# Residue Replacements in a Nanobody Against a DUF2314 Domain-Containing Protein

The target is a DUF2314 domain-containing protein from Pseudomonadota.

Target sequence: MMKFALMLLPLFSGLSYAAEKIADKHQMVNVQDKNMAMAMEKARSTLDSFLAMSRNPPAGATGFKLKVMMSDDNGVEHFWMSPFKEVNSGFAGILANEPKVVKSVEWGKFYVFKREQISDWGYERDGKQMGSFTVCALFKSMPKDEVARYKKDYGFTCES

Starting nanobody, numbered like the target sequentially from its first residue: EVQLVESGGGVVQPGGSLRLSCAASGSISSSDAMAWYRQAPGKQRELVALIASRGKTSSADSVKGRFTISRVNAKDTVYLQMNSLRPEDTALYYCYMIRPGRLFPLSYWGQGTLVTVSS

Every structure and every effect described here is computed; none has been measured at the bench.

## 1. Asp32Asn + Pro100Asp

This mutant changes the binder in CDR1 (Asp32Asn) and CDR3 (Pro100Asp). Predicted affinity increases relative to the starting design, and both replacements are carried forward. Asp32 has no steady target contact, and Asn32 only grazes the target's Trp107. At position 100, proline lies against Trp107, whereas aspartate turns to the target's Asn97 and hydrogen-bonds with it. The binder's Arg102 also gains a hydrogen bond to Tyr150 of the target, while Ser53 loses one to the backbone of Trp107. The polar match between Asp100 and Asn97 may contribute, but the two replacements are not separated.

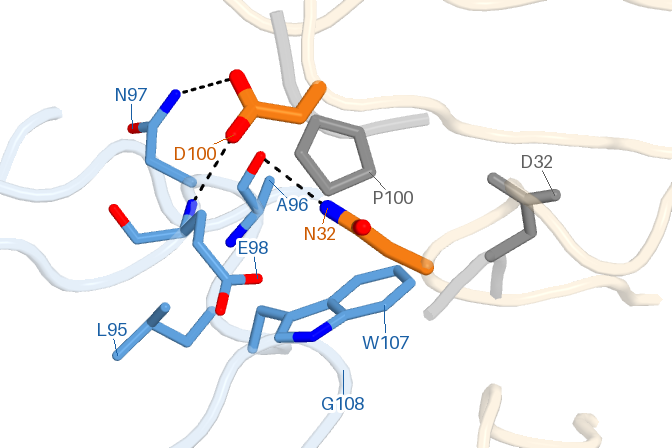
Pro100Asp and Asp32Asn, with the old side chains in gray, the new ones in orange and target residues including Asn97, Glu98 and Trp107 in blue. Only one of the repeated predictions is pictured each time, with dashes for its possible hydrogen bonds; the text follows the consensus of the predictions, so the two can differ.

## 2. Leu50Tyr + Tyr96Ser + Asp100Tyr + Pro105Asn

One replacement falls in CDR2 (Leu50Tyr) and three in CDR3. Predicted affinity decreases sharply, and the working design stays as it is. In that design, Leu50 touches the target's Ile94, Tyr96 lies at the edge of Ser82 and Pro83, Asp100 bonds to Asn97, and Pro105 covers Lys65, Trp80 and Ala96. The mutant has no reliable predicted placement on the target, so its new contacts cannot be read. Polar Asn105 is probably a poorer partner for Trp80 than proline, though any of the four replacements could be responsible.

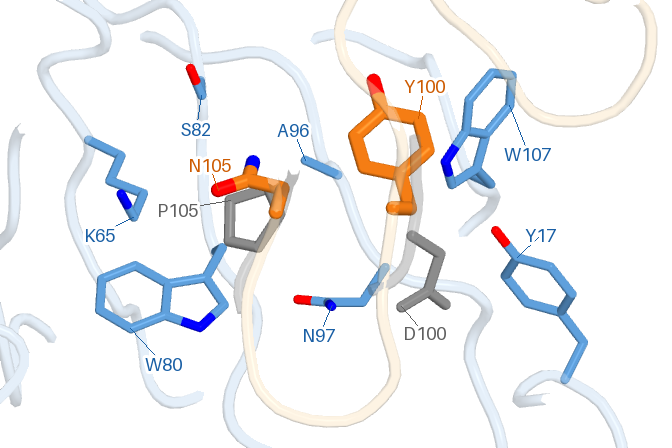
Asp100Tyr and Pro105Asn, shown with target residues including Lys65, Trp80, Ala96 and Asn97.

## 3. Leu103Asp + Phe104Val

Both replacements sit side by side in CDR3. Predicted affinity decreases sharply, so neither is kept. In the working design, Leu103 reaches the target's Val135, Phe139, Met142 and Tyr150, and its backbone hydrogen-bonds to Trp80. Phe104 lies among Trp80, Val135, Tyr150, Tyr154 and Phe156. The mutant's position on the target is not predicted with confidence. A likely reason is that Asp103 would bring a negative charge into a largely nonpolar pocket, but the share due to Phe104Val remains unknown.

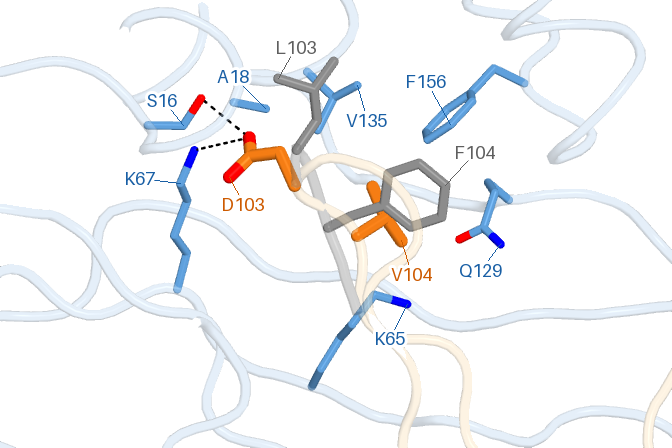
Leu103Asp and Phe104Val, shown with target residues including Lys65, Gln129, Val135 and Phe156.

## 4. Ala33Pro + Asp100Pro

Here the binder changes in CDR1 (Ala33Pro), and position 100 in CDR3 returns to proline. Predicted affinity increases strongly, and both replacements enter the working design. Ala33 makes no steady contact, whereas Pro33 rests against the target's Ile94, Trp107 and Gly108. Pro100 gives up the bond to Asn97 and sits against Glu98 and Trp107. Elsewhere in the binder, the Ser31 backbone gains a hydrogen bond to Trp107, and Arg102 loses its bond to Tyr150. The added nonpolar surface beside Trp107 plausibly helps, although the pair is tested only together.

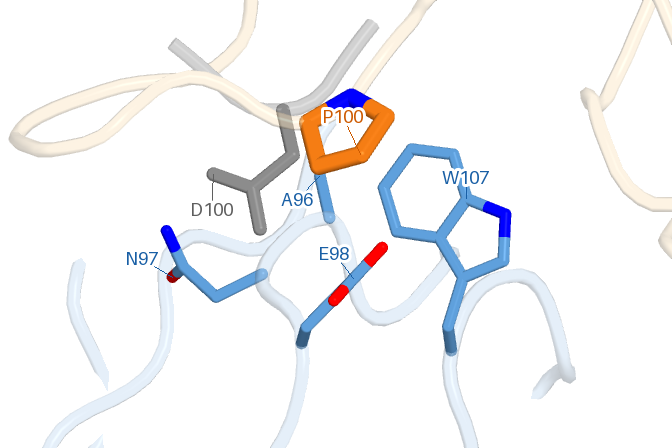
Asp100Pro, shown with target residues Ala96, Asn97, Glu98 and Trp107.

## 5. Pro100Asp + Leu103Ile

Both replacements are in CDR3. Compared with the working design, predicted affinity decreases sharply, and neither is retained. Asp100 recovers the hydrogen bond to the target's Asn97, adds one to the backbone of Glu98 and still touches Trp107, but its negative charge now lies close to that of Glu98. Ile103 keeps the backbone bond to Trp80 and exchanges contact with Val135 for contact with Leu138. The binder's Ser31 and Ser53 each lose a hydrogen bond to the target. Repulsion between Asp100 and Glu98 may add a cost, but the contacts do not fully explain so large a fall.

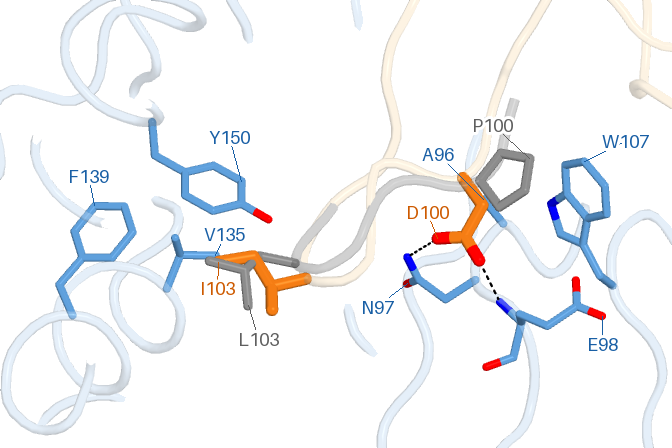
Leu103Ile and Pro100Asp, shown with target residues including Asn97, Glu98, Val135, Phe139 and Tyr150.

## 6. Asn32Asp + Pro33Ala + Lys56Met + Arg99Lys

The first two replacements reverse earlier changes in CDR1; Lys56Met lies in CDR2 and Arg99Lys in CDR3. Predicted affinity decreases sharply, leaving the working design unchanged. Ala33 merely grazes the target's Trp107, where Pro33 also reaches Ile94 and Gly108. Met56 moves from Phe110 to Lys109, while positions 32 and 99 keep their marginal touch on Trp107. The binder's Leu50 also loses Phe110. Alanine's smaller nonpolar surface is a plausible part of the cause, but the four replacements are not resolved.

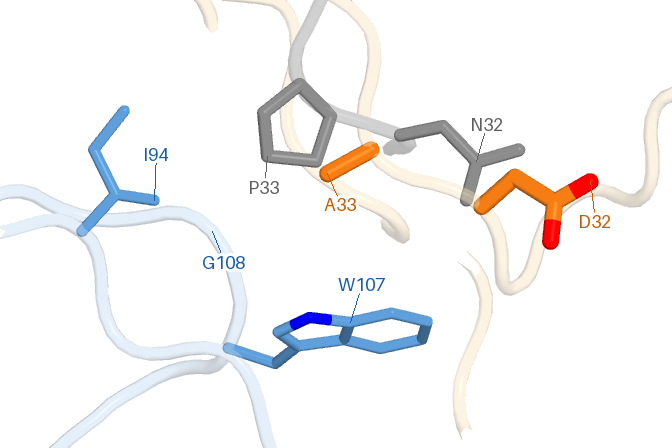
Pro33Ala and Asn32Asp, shown with target residues Ile94, Trp107 and Gly108.

## 7. Ile98Trp + Leu106Asn

Two CDR3 residues change, one to a large aromatic side chain and the other to a polar one. Predicted affinity decreases sharply, and the working design is retained. There, Ile98 touches the target's Ser82 and Leu106 lies against Tyr154. No dependable arrangement of this mutant on the target emerges, so the contacts cannot show which replacement does the harm, or how.

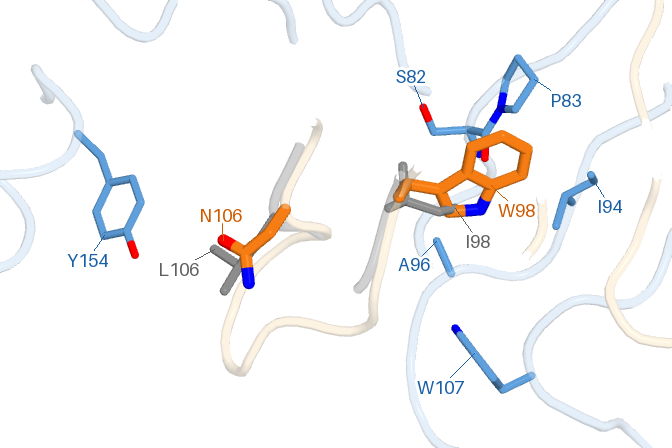
Ile98Trp and Leu106Asn, shown with target residues including Ser82, Ile94, Trp107 and Tyr154.

## 8. Ala52Ile + Lys56Val + Arg99Tyr + Phe104Leu

The first two replacements belong to CDR2, the others to CDR3. Predicted affinity decreases sharply, and none is adopted. Ile52 keeps the target's Phe110 and adds Ile94, whereas Val56 loses Phe110. Tyr99 still only grazes Trp107. Leu104 holds on to Trp80, Tyr150, Tyr154 and Phe156 but leaves Val135. The binder's Ser31 and Ser53 lose hydrogen bonds around Trp107 and Gly108. Losing the aromatic ring at position 104, beside Trp80 and Phe156, is one likely contributor among the four replacements.

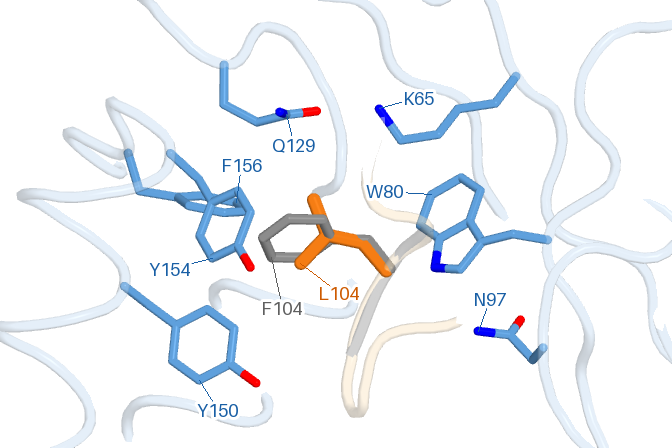
Phe104Leu, shown with target residues including Lys65, Trp80, Gln129, Tyr150 and Phe156.

## 9. Leu50Arg + Pro100Arg

This mutant places an arginine in CDR2 and another in CDR3. Predicted affinity decreases sharply, and the working design stands. Its Leu50 covers the target's Pro83, Ile94 and Phe110, while Pro100 sits against Glu98 and Trp107. With the mutant, the predicted placement is too uncertain to reveal new contacts. A charged arginine probably suits the nonpolar patch under position 50 poorly; the effect of Pro100Arg cannot be told apart.

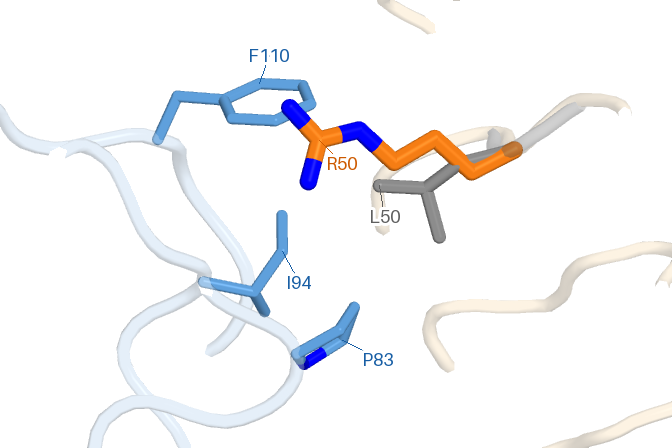
Leu50Arg, with the variant laid onto the earlier design's pose, shown with target residues Pro83, Ile94 and Phe110.

## 10. Ser31Val + Ile98Met + Phe104Asn + Leu106Trp

Ser31Val lies in CDR1 and the other three replacements in CDR3. Predicted affinity decreases sharply, so the working design does not change. In it, the Ser31 backbone hydrogen-bonds to the target's Trp107, Ile98 touches Ser82, Phe104 fills the space among Trp80, Val135, Tyr150, Tyr154 and Phe156, and Leu106 meets Tyr154. The mutant lacks a trustworthy pose. Asn104 is polar and has no aromatic ring, which likely weakens that cluster, but the other replacements may matter as much.

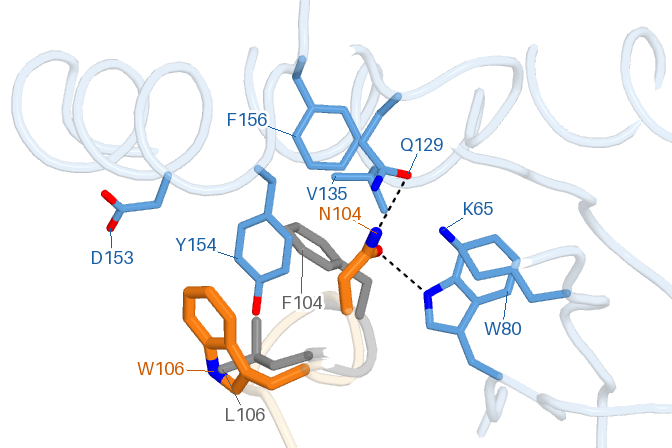
Phe104Asn and Leu106Trp, shown with target residues including Trp80, Val135, Tyr154 and Phe156.

## 11. Pro33His + Leu103Ile

One replacement is in CDR1 and one in CDR3. Predicted affinity decreases sharply, and both are dropped. His33 keeps proline's contacts with the target's Ile94, Trp107 and Gly108, and its side chain adds a hydrogen bond to the backbone of Leu95. Ile103 loses the backbone bond to Trp80 and trades Val135 for Leu138. The binder's Ser53 shifts from Gly108 towards Trp107. The lost bond at position 103 may contribute, yet the contacts alone do not account for the size of the drop.

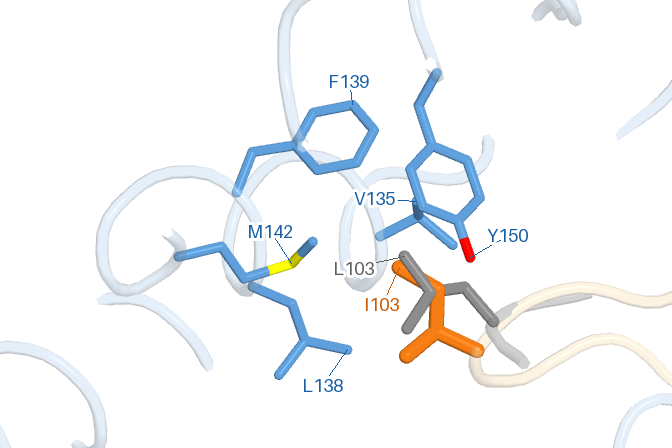
Leu103Ile, shown with target residues Val135, Leu138, Phe139, Met142 and Tyr150.

## 12. Ser31Glu + Ser58Thr + Tyr96Phe + Arg102Leu

These replacements span CDR1 (Ser31Glu), CDR2 (Ser58Thr) and CDR3 (the remaining two). Predicted affinity decreases sharply, and the working design is kept. Glu31 loses the backbone bond to the target's Trp107 and comes near the like-charged Glu98. Thr58 no longer holds Phe110, while Phe96 settles on Pro83. Leu102 touches Tyr150 but cannot form the salt bridge that Arg102 makes with Glu146. Loss of that charge pairing is a probable contributor, though not an isolated one.

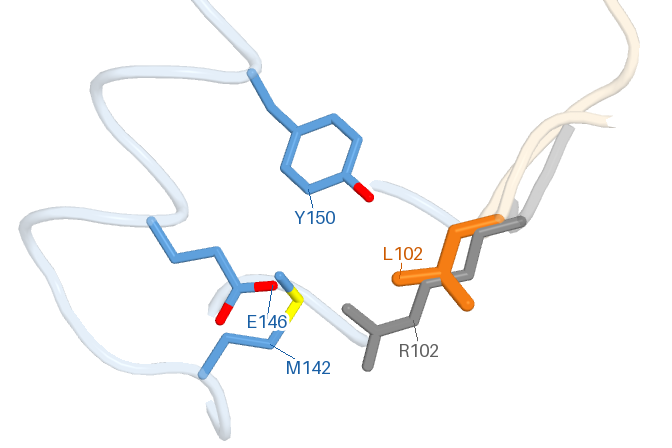
Arg102Leu, shown with target residues Met142, Glu146 and Tyr150.

## 13. Ser31Ala + Ile98Tyr

The replacements lie in CDR1 and CDR3. Predicted affinity decreases sharply, and neither is carried forward. Ala31 loses the backbone hydrogen bond to the target's Trp107 and only skims that residue. Tyr98, by contrast, reaches Ile94, Ala96 and Trp107, and its side chain bonds to the backbone of Leu95. Nearby, the binder's Pro33 and Ser53 both let go of Gly108. Tyrosine's greater bulk may disturb these neighbours, but its own richer contacts leave the large loss mostly unexplained.

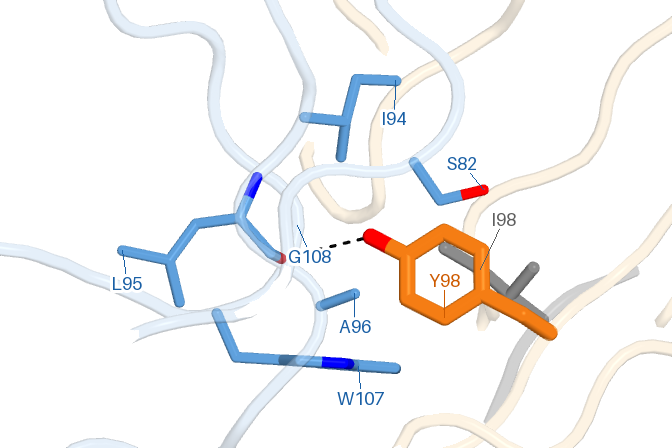
Ile98Tyr, shown with target residues including Ile94, Leu95, Ala96, Trp107 and Gly108.

## 14. Ser58Arg + Arg102Met

Ser58Arg is in CDR2 and Arg102Met in CDR3. Predicted affinity decreases sharply, and the working design remains in place. Arg58 still touches the target's Phe110 but approaches Lys85, which carries the same charge. Met102 has only marginal contact with Glu146 and Tyr150, and the salt bridge to Glu146 is gone. The binder's Ser31 also loses its backbone bond to Trp107. Uncharged methionine cannot replace arginine's pairing with Glu146, a likely part of the loss, although Ser58Arg may share in it.

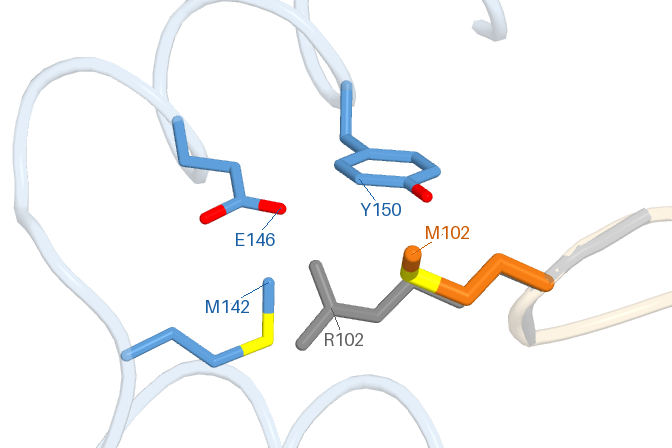
Arg102Met, shown with target residues Met142, Glu146 and Tyr150.

## 15. Pro100Asp + Gly101Val + Pro105Phe + Ser107Asp

All four replacements are in CDR3. Predicted affinity increases, and the whole set joins the working design. Asp100 bonds to the target's Asn97 and to the backbone of Glu98, despite the like charge of Glu98 nearby. Val101 gains a backbone bond to Tyr150 and contact with Tyr154. Phe105 keeps Lys65, Trp80 and Ala96 and adds Ser82, while Asp107 barely reaches Ser82. The binder's framework residues Tyr37 and Leu47 now touch the target too, though the Ser31 backbone bond is lost. Phenylalanine's larger aromatic surface against Trp80 plausibly helps, but no single replacement can claim the gain.

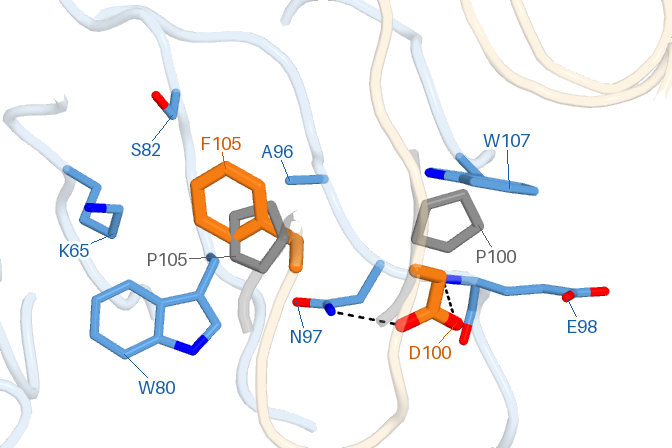
Pro105Phe and Pro100Asp, shown with target residues including Lys65, Trp80, Ser82, Asn97 and Glu98.

## 16. Leu50Val + Arg54Asn + Ile98Leu + Phe104Leu

Two replacements fall in CDR2 and two in CDR3. Predicted affinity decreases sharply, and the working design is unchanged. In that design, Leu50 spans the target's Ile94, Gly108, Lys109 and Phe110; Arg54 contacts Glu106 and bonds to it through its backbone; Ile98 touches Ile94 and Ala96. Phe104 meets Lys65, Trp80, Gln129 and Phe156, with a backbone bond to Asn97. The mutant yields no secure placement. Loss of the ring at position 104 is a reasonable suspect, but the four effects cannot be divided.

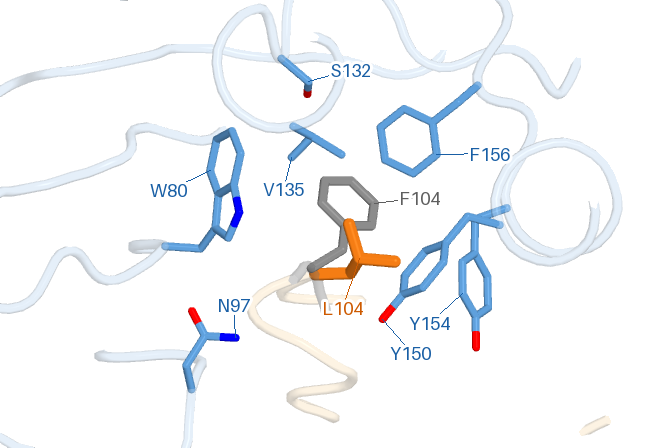
Phe104Leu, with the variant laid onto the earlier design's pose, shown with target residues including Trp80, Asn97, Tyr150 and Phe156.

## 17. Leu50Met + Ser53Asn + Ile98Met + Leu103Val

This mutant alters CDR2 at positions 50 and 53 and CDR3 at positions 98 and 103. Predicted affinity decreases sharply, and none of the replacements is accepted. Met50 keeps the target's Ile94 and Gly108 but loses Lys109 and Phe110. Asn53 retains its backbone pairing with Trp107 but not the side-chain bond to that residue's backbone. Met98 adds Trp107 to its contacts. Val103 keeps the backbone bond to Trp80 but gives up Met142, plausibly because valine is shorter than leucine. The binder's Tyr37 and Leu47 also lose their contacts, so the cause is probably shared.

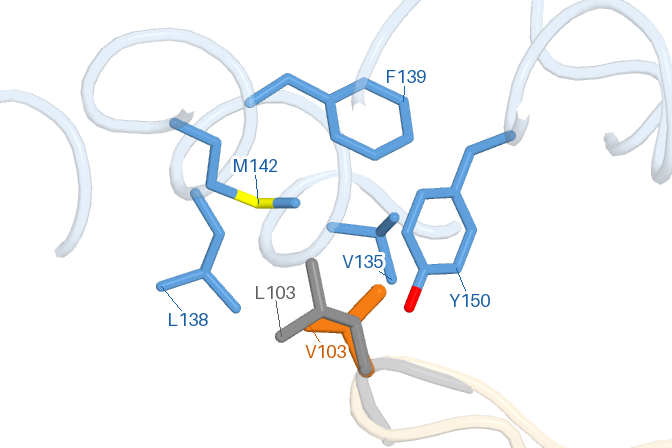
Leu103Val, shown with target residues Val135, Leu138, Phe139, Met142 and Tyr150.

## Overall best design

The mutant from section 15 is the best overall, with a predicted affinity far above that of the starting design and a confidently predicted interface.

Final sequence: EVQLVESGGGVVQPGGSLRLSCAASGSISSSNPMAWYRQAPGKQRELVALIASRGKTSSADSVKGRFTISRVNAKDTVYLQMNSLRPEDTALYYCYMIRDVRLFFLDYWGQGTLVTVSS

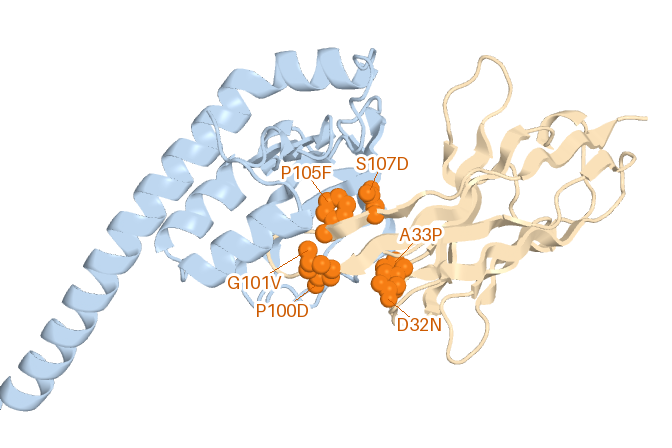
The whole final complex, with the target in pale blue, the binder in pale orange and the side chains that differ from the start as orange spheres.

## What this target wants from a binder

The predictions favor a CDR3 that presents nonpolar and aromatic side chains, supported by a few well-placed polar ones. Binder position 103 favors leucine, facing the target's Leu138, Met142 and Tyr150; aspartate, isoleucine and valine all appear in weaker mutants. Position 104 favors phenylalanine beside Trp80 and Phe156, since every replacement tried there removes the ring and accompanies a loss. Phenylalanine also suits position 105, over Lys65, Trp80 and Ala96. Arginine at 102 is best kept for its salt bridge with Glu146.

In CDR1 and CDR2, proline at 33 and leucine at 50 are favored against the surface formed by Ile94, Trp107, Gly108 and Phe110. Isoleucine at 98 and serine at 31 are also safest left alone, though the contacts do not fully show why. Position 100 depends on its surroundings: both proline and aspartate occur in improved designs, while tyrosine and arginine occur only in weaker ones.

The predictions advise against placing charge in the nonpolar pockets, removing the ring at 104 or giving up the pairing with Glu146. They also show that added contacts do not guarantee a gain. Because every mutant combines replacements, these preferences remain inferences about positions, not proven effects of single residues.